The target is a DUF4178 domain-containing protein from unclassified Planctomycetota, or possibly one domain of it.

Target sequence: MWWQWGLYGFGGLLFVLIVAGWRPVRSVLREIRTERARELFHLQRERLELKFYELARKSGKPRGLRWIDADWEDSVKYVRERRSGDMVALVGITVRFEAVPGEGMEDNPNVSNPRDATAVFNYHRGRWITEGRALFNMSPDTAIDRYHDDYEPVPAPEPNR

Starting minibinder: SMSDAEYRRLLNEVTRLLQQMARDGASDADIFQAAEDFIAENGVSEEDGLIFRIVAEAVVSAR

Folding the sequences together gives this model.
């Protein structure tokens, strides 16, 4: 009779310990996946840059301009998108444009000025992808500050860790 | 996404606005701020907003 209370107390304790142990295990697994994603981005960086540029040029955006060059910064800022939990890589670029004839920009001398932007890459289903999305007139740090409601910063260790 | 007709309308409107401000003697800062306000008021995307900023730069540099 009184041993039944001991069994309920033991079962309750085991449940609490399992639930408590789940959180550290999930944290470690998440950290491992984060590090794997960083390594993969580094390994695939050049392919991703070329894909980004191809898609950005094909997008027709910004309207009335043609992409003629992009210079890539070496550093990467990683964030986690709060809604999906997916990692995002942000890379600074400097873009150069020329005016598309007949679109209203051909007489603007400032079209040729280099433009700072942030290229966006997403880690989805175990692979890095890009849609050629550029965040113009901001560095990766500025983008993180501006979209802090959407992005949670991920501390960036050395690229070869 | 914004239609091409709406985009051209907004581009023409902002160009006229900023050129008029320049003729009225507005400061460079006021011209740039007007471009940013125009982008925000019209819900202009980041990509299209770059064009409006480049128009503001041309208006400022022309004087």

Every structure and binding outcome here is a prediction from modeled complexes, not a measurement.

## Mutant 1: Two tryptophans

The first mutant combined S3W, D4T, E46W and V55L, and its predicted affinity fell below the starting design's. The binder's Asp4, in helix 1, and Glu46, in helix 3, had formed salt bridges with the target's Arg63 and Arg146, respectively. Both bridges disappeared. Trp3 packed against target Arg63 and Trp46 against Leu135 and Met138, apparently without making up the difference. The starting design stayed.

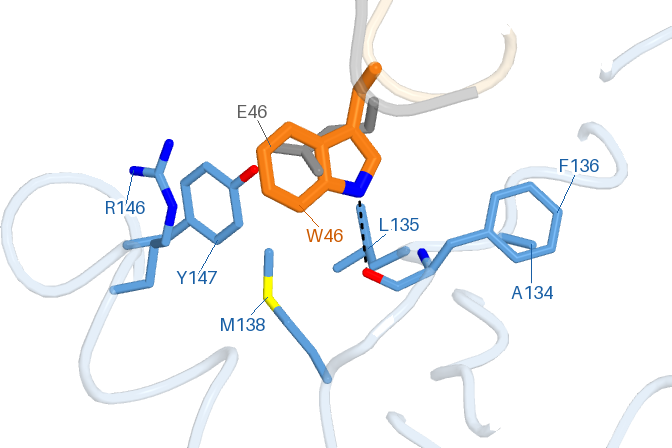
E46W near target Leu135, Met138 and Arg146, with the old side chain gray, the new one orange and target residues blue. Dashes in these pictures mark polar contacts in a single prediction; the text counts only contacts that most of the models share.

## Mutant 2: A lysine at 54

Next came Y7F, D48E, L50F and I54K. Predicted affinity worsened sharply, and no reliable complex emerged. The binder's Leu50 had rested on target Phe97 and Phe136, and its Ile54 on Met105, Asn110, Val111 and Arg115. Placing a positive lysine among hydrophobic groups and beside an arginine was a plausible cause, though it was not tested alone.

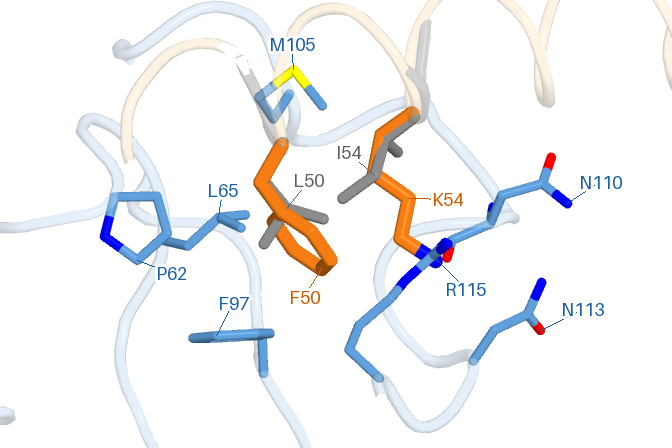
I54K and L50F, laid onto the earlier pose, near target Phe97, Met105 and Arg115.

## Mutant 3: Proline in helix 3

The I51P form was predicted to perform better against the target than the starting design. Pro51 kept the isoleucine's packing on target Pro62 and Met105 but no longer reached Leu65. Meanwhile, binder Asp48 gained a salt bridge to target Lys61, Leu50 reached Pro62, and Arg8 hydrogen-bonded to the Gly102 backbone.

Proline usually strains a helix, but here its compact ring may have let neighboring residues settle against the target. This became the best design so far.

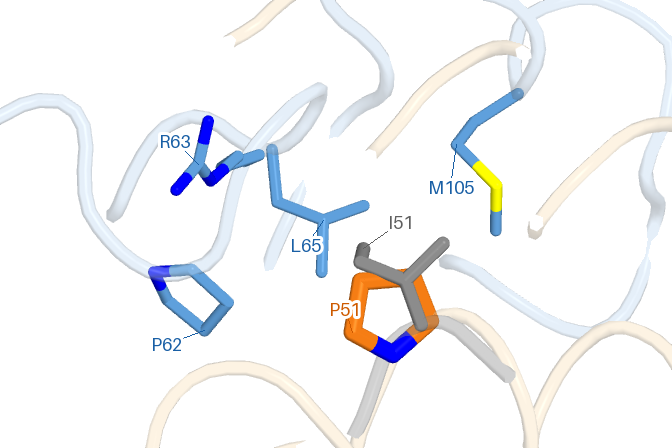
I51P beside target Pro62, Leu65 and Met105.

## Mutant 4: Tyrosine at 46, leucine at 51

When Y7F, E46Y, P51L and A58G were modeled together, the complex was strongly destabilized. Tyr46 packed on target Phe136, Met138 and Arg146, but could not replace glutamate's salt bridge. Leu51 touched target Leu65 while losing Pro62. Giving up either the charge or the proline could have contributed.

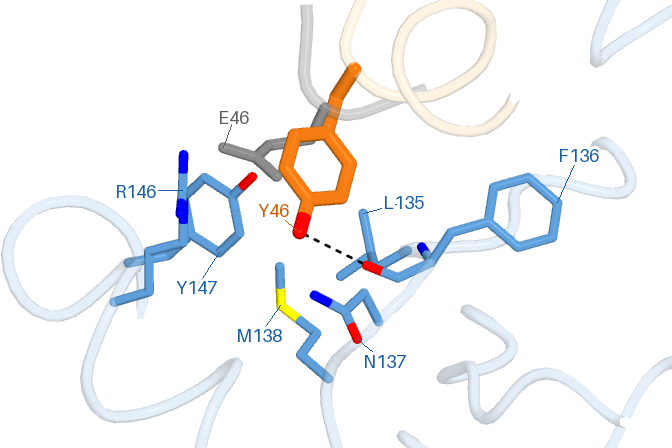
E46Y near target Phe136, Met138 and Arg146.

## Mutant 5: A charge reversal

With E46R, D48S, L50I and S61N, the binder was expected to hold the target far less tightly. The model found no dependable pose. The mutations removed the acids that had paired with target Arg146, Lys61 and Arg63, and made one of those positions positive, a likely mismatch for this basic surface.

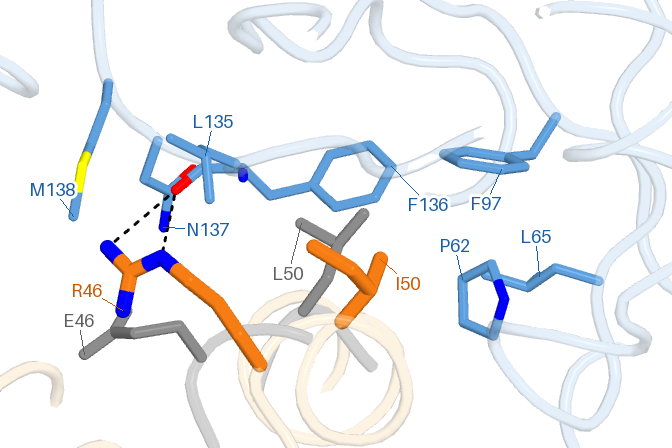
L50I and E46R near target Phe97, Phe136 and Met138.

## Mutant 6: Three polar groups

For Y7F, R8M and S61A, predicted affinity was essentially unaltered. The binder lost hydrogen bonds from Tyr7 to the target's Arg63 backbone, from Arg8 to the Gly102 backbone, and from Ser61 to Asn110. Phe7 and Met8 still packed against the target, and Asp48 gained a bond to its Arg63 backbone. The lost bonds seemed dispensable or compensated, and the I51P design stayed.

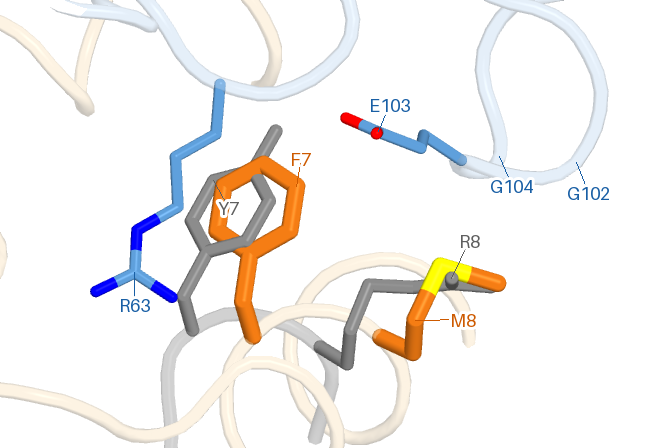
R8M and Y7F beside target Arg63, Gly102 and Glu103.

## Mutant 7: Asparagine at 54

I54N was tried alone. Predicted affinity dropped steeply, leaving no trustworthy pose. Asparagine is close to isoleucine in size, but its amide needs hydrogen-bond partners and is costly to bury. The result suggested that the patch around target Met105 and Val111 needed a hydrophobic side chain.

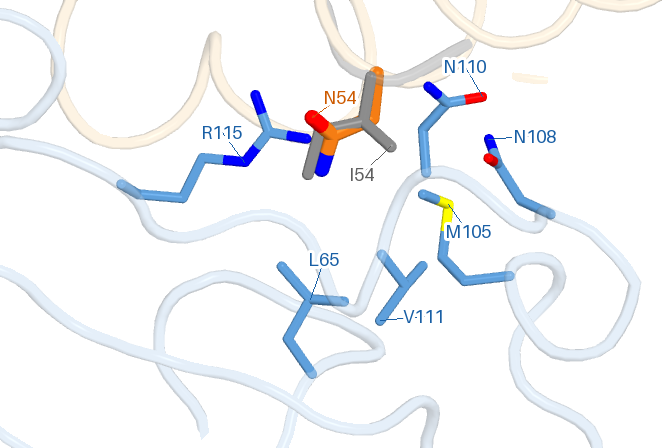
I54N, laid onto the earlier pose, among target Met105, Asn110, Val111 and Arg115.

## Mutant 8: Phenylalanines in helix 1

The mutant carrying Y7F, L11F, G49A and A58G outperformed the best design so far in predicted binding. Phe11 extended leucine's contact with target Met105 to Gly104, and Phe7 still lay against Arg63. Gly58 lost alanine's backbone hydrogen bond to target Asn110, but binder Glu57 gained one, and Ile54 reached target Leu65.

Ala49 had no lasting contact with the target, though alanine generally stabilizes a helix better than glycine. No single mutation could be credited, and all four were carried forward.

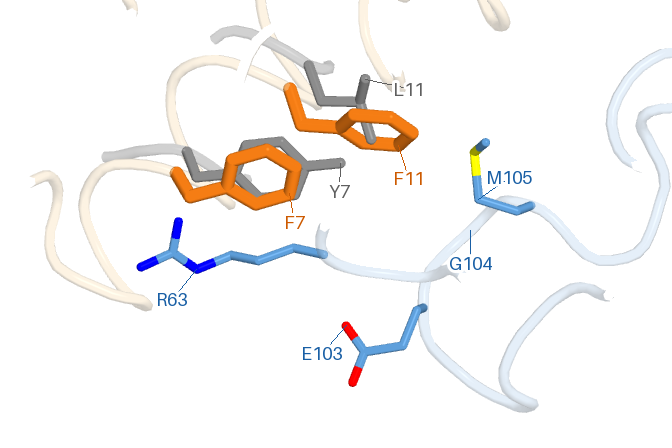
L11F and Y7F against target Arg63, Gly104 and Met105.

## Mutant 9: Bulk near target Asn108

Modeling D4Q, V55F and G58N gave a much less stable complex. Gln4 reduced the salt bridge with target Arg63 to a hydrogen bond. Phe55, like the valine before it, only grazed target Asn108, while Asn58 packed on it. Binder Ile54 lost target Leu65 and Glu57 lost its backbone bond to Asn110, hinting that the added bulk had shifted helix 3.

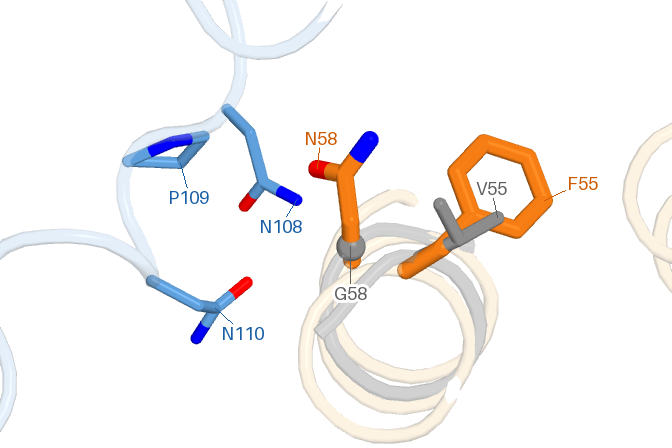
G58N and V55F near target Asn108 and Asn110.

## Mutant 10: An aromatic ring at 51

With M2Q, F7H, F11I and P51F, the binder was predicted to bind less tightly. Phe51 spread across target Arg63, Gly64, Leu65, Glu103 and Met105, but left Pro62. Gln2 and Ile11 no longer held on to the target. Broader contact at one position did not guarantee a better design.

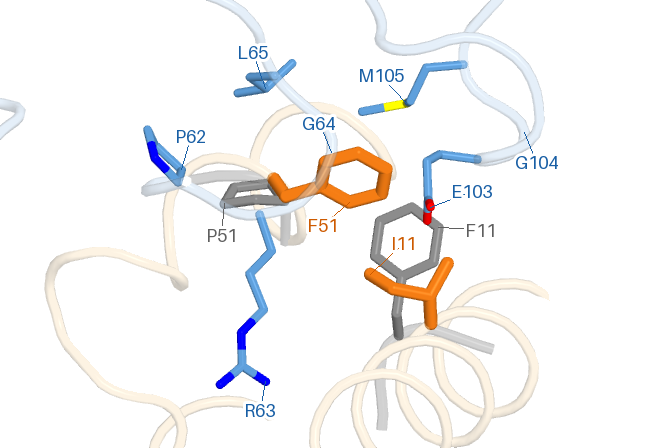
P51F and F11I near target Pro62, Leu65 and Met105.

## Mutant 11: Proline at 47

Predicted affinity for the F11Y, E47P and V55I mutant was severely compromised. Pro47 still touched target Lys61, but lacked glutamate's charge to pair with it. Tyr11 kept target Met105 and lost Gly104, while Ile55 remained peripheral. The missing salt bridge and a second proline in helix 3 were both possible causes.

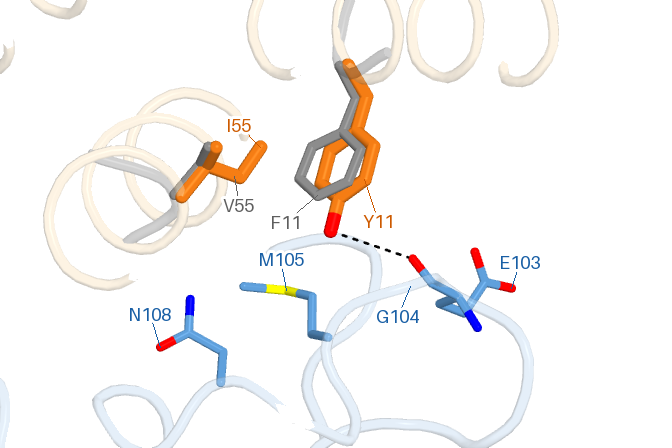
F11Y and V55I near target Gly104, Met105 and Asn108.

## Mutant 12: Moving an acid along helix 3

F11N, E57S and S61E followed. Predicted affinity was far worse, and the binder could not be placed with confidence. Binder Glu57 had packed on target Asn110 and paired with Arg115, and a glutamate one turn later was apparently no substitute. Asn11 also replaced the hydrophobic ring that had covered target Met105.

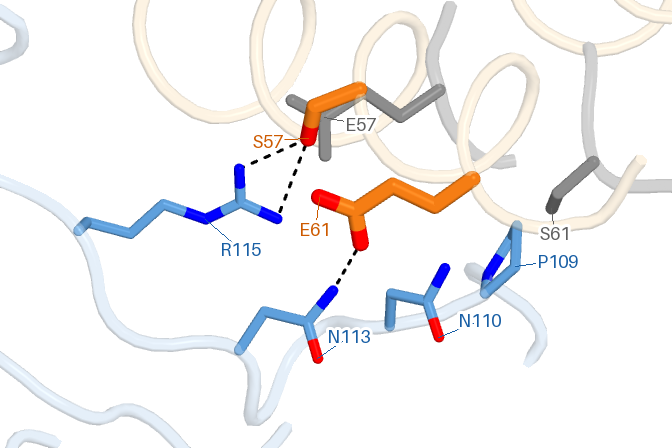
E57S and S61E near target Asn110 and Arg115.

## Mutant 13: Hydrophobic residues for glutamates

The S3Y, E46I, V55T and E57F form performed far below the best design so far in the predictions. It had no credible pose to inspect. Removing binder Glu46 and Glu57 took away the partners of target Arg146 and Arg115, which probably mattered more than the changes at the lightly engaged Ser3 and Val55.

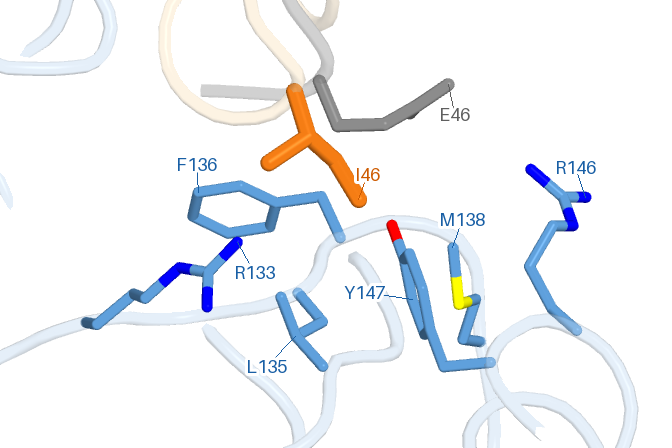
E46I near target Phe136, Met138 and Arg146.

## Mutant 14: Alanine at 51

Once D28N, A49G, P51A and R63Q were modeled, the complex was destabilized. Of these binder positions, only 51 had steadily touched the target. Ala51 lost proline's packing on target Pro62, and binder Asp48 lost its salt bridge to Lys61. Small size alone may not have explained proline's value, although Gly49 could also have loosened the helix.

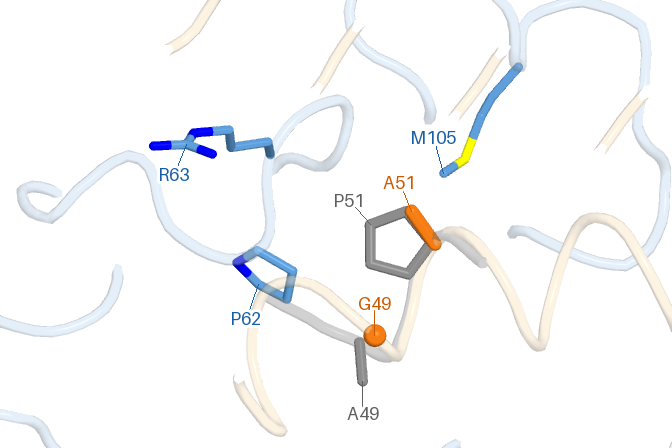
P51A and A49G near target Pro62, Arg63 and Met105.

## Mutant 15: Reshaping the hydrophobic center

With D4A, E47Y, L50F and I54L, the binder seemed likely, from the model, to bind more weakly. Phe50 kept all of leucine's partners, but Leu54 lost target Val111 and Arg115. The salt bridges from binder positions 4 and 48 to target Arg63 vanished, as did the one from 47 to Lys61. Binder Arg53 also approached target Arg146, so both packing and charge may have suffered.

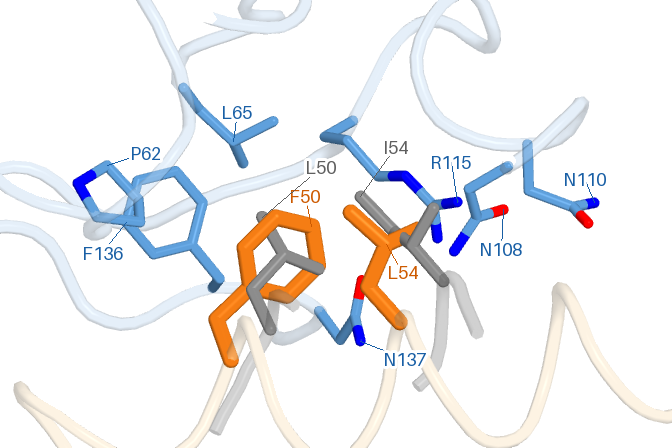
I54L and L50F near target Leu65, Asn110, Arg115 and Phe136.

## Mutant 16: A shorter acid at 47

For D28N, E47D and F52M, predicted affinity improved. Asp47 kept glutamate's salt bridge to target Lys61 and added packing on Phe136, so the shorter acid appeared to fit this spot well. Asn28, in helix 2, and Met52 made no lasting target contacts, and any contribution from them was presumably indirect. The three were carried forward together.

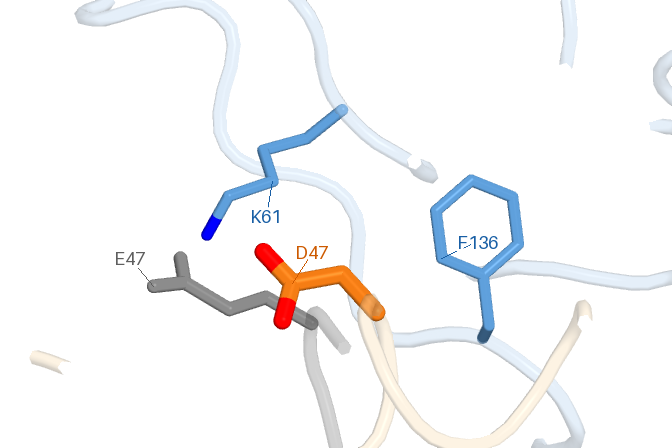
E47D beside target Lys61 and Phe136.

## Mutant 17: Three reversions and an alanine

N28D, D47E, P51A and G58A went in together. Predicted affinity fell heavily. Glu47 still paired with target Lys61 but left Phe136, Ala51 lost Pro62, and binder Leu50 lost Arg115. Ala58 regained its backbone bond to target Asn110. As in mutant 14, alanine at 51 accompanied a decline, again without being isolated.

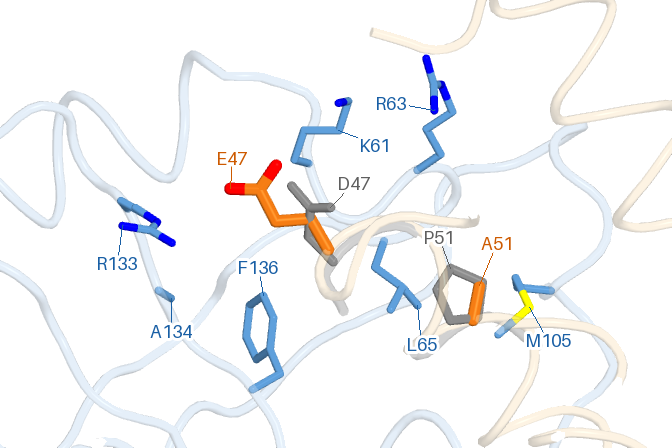
D47E and P51A near target Lys61, Met105 and Phe136.

## Mutant 18: Tryptophan at the N-terminus

The M2W form was predicted to do worse than the best design so far. This loop residue hydrogen-bonded to target Arg63 through its backbone, both before and after, so the large ring added no contact. Binder Arg8 lost a salt bridge to target Glu103, but the contacts did not explain how that followed.

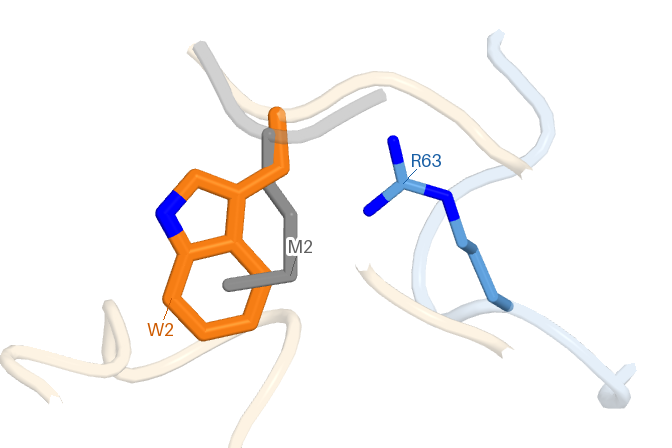
M2W beside target Arg63.

## Mutant 19: Larger rings and a trimmed glutamate

When F7W, R8F and E57A were modeled, the complex was greatly destabilized. Trp7 still packed on target Arg63, but Phe8 lost arginine's salt bridge and hydrogen bond to Glu103. Ala57 touched target Asn110 without the backbone bond or the bridge to Arg115. Since Arg8 had been replaceable in mutant 6, though in an earlier design, Glu57 was the stronger suspect.

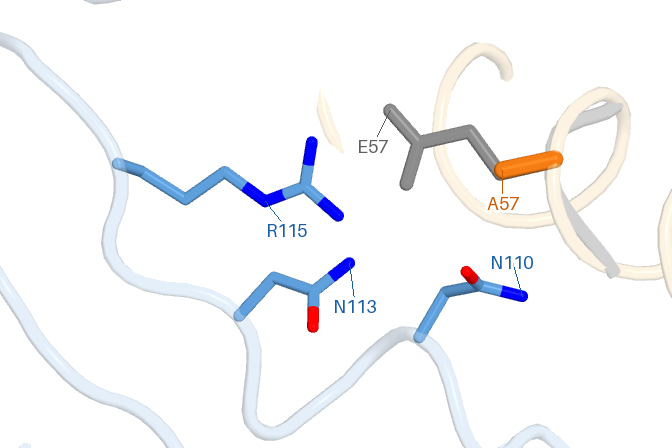
E57A near target Asn110 and Arg115.

## The overall best design

Mutant 16 was the best overall, with a confidently modeled interface and far better predicted binding than the start. It carried Y7F, L11F, D28N, E47D, G49A, I51P, F52M and A58G.

Final sequence: SMSDAEFRRLFNEVTRLLQQMARDGASNADIFQAAEDFIAENGVSEDDALPMRIVAEGVVSAR

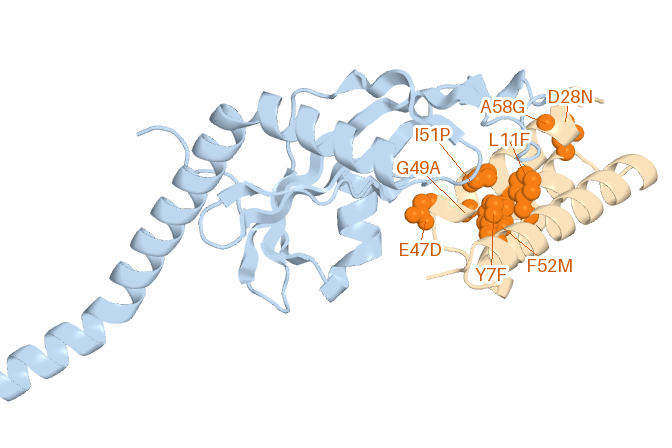
The final complex, with the target pale blue, the binder pale orange and side chains that differ from the start as orange spheres.

## What this target wants

The predictions favored a hydrophobic center on helix 3. Binder Leu50 covered target Pro62, Leu65, Phe97 and Phe136, while Ile54 met Leu65, Met105 and Val111. Pro51 fitted against target Pro62 and Met105. The single mutations gave the clearest evidence: proline was preferred to isoleucine at 51, and isoleucine strongly preferred to asparagine at 54.

Around that center, the models favored acids facing the target's positive charges: binder Asp4 and Asp48 for Arg63, Asp47 and Asp48 for Lys61, Glu46 for Arg146, and Glu57 for Arg115. Every mutant that removed one of these charges fared worse, though always alongside other mutations. On helix 1, the best design placed Phe7 on target Arg63 and Phe11 on Met105, while binder Arg8 and Ser61 appeared more negotiable.

The predictions argued against polar or charged residues at 54, replacing Pro51, trading the acids for hydrophobic or positive side chains, and adding bulk at the edge of the interface, as tryptophan did at position 2.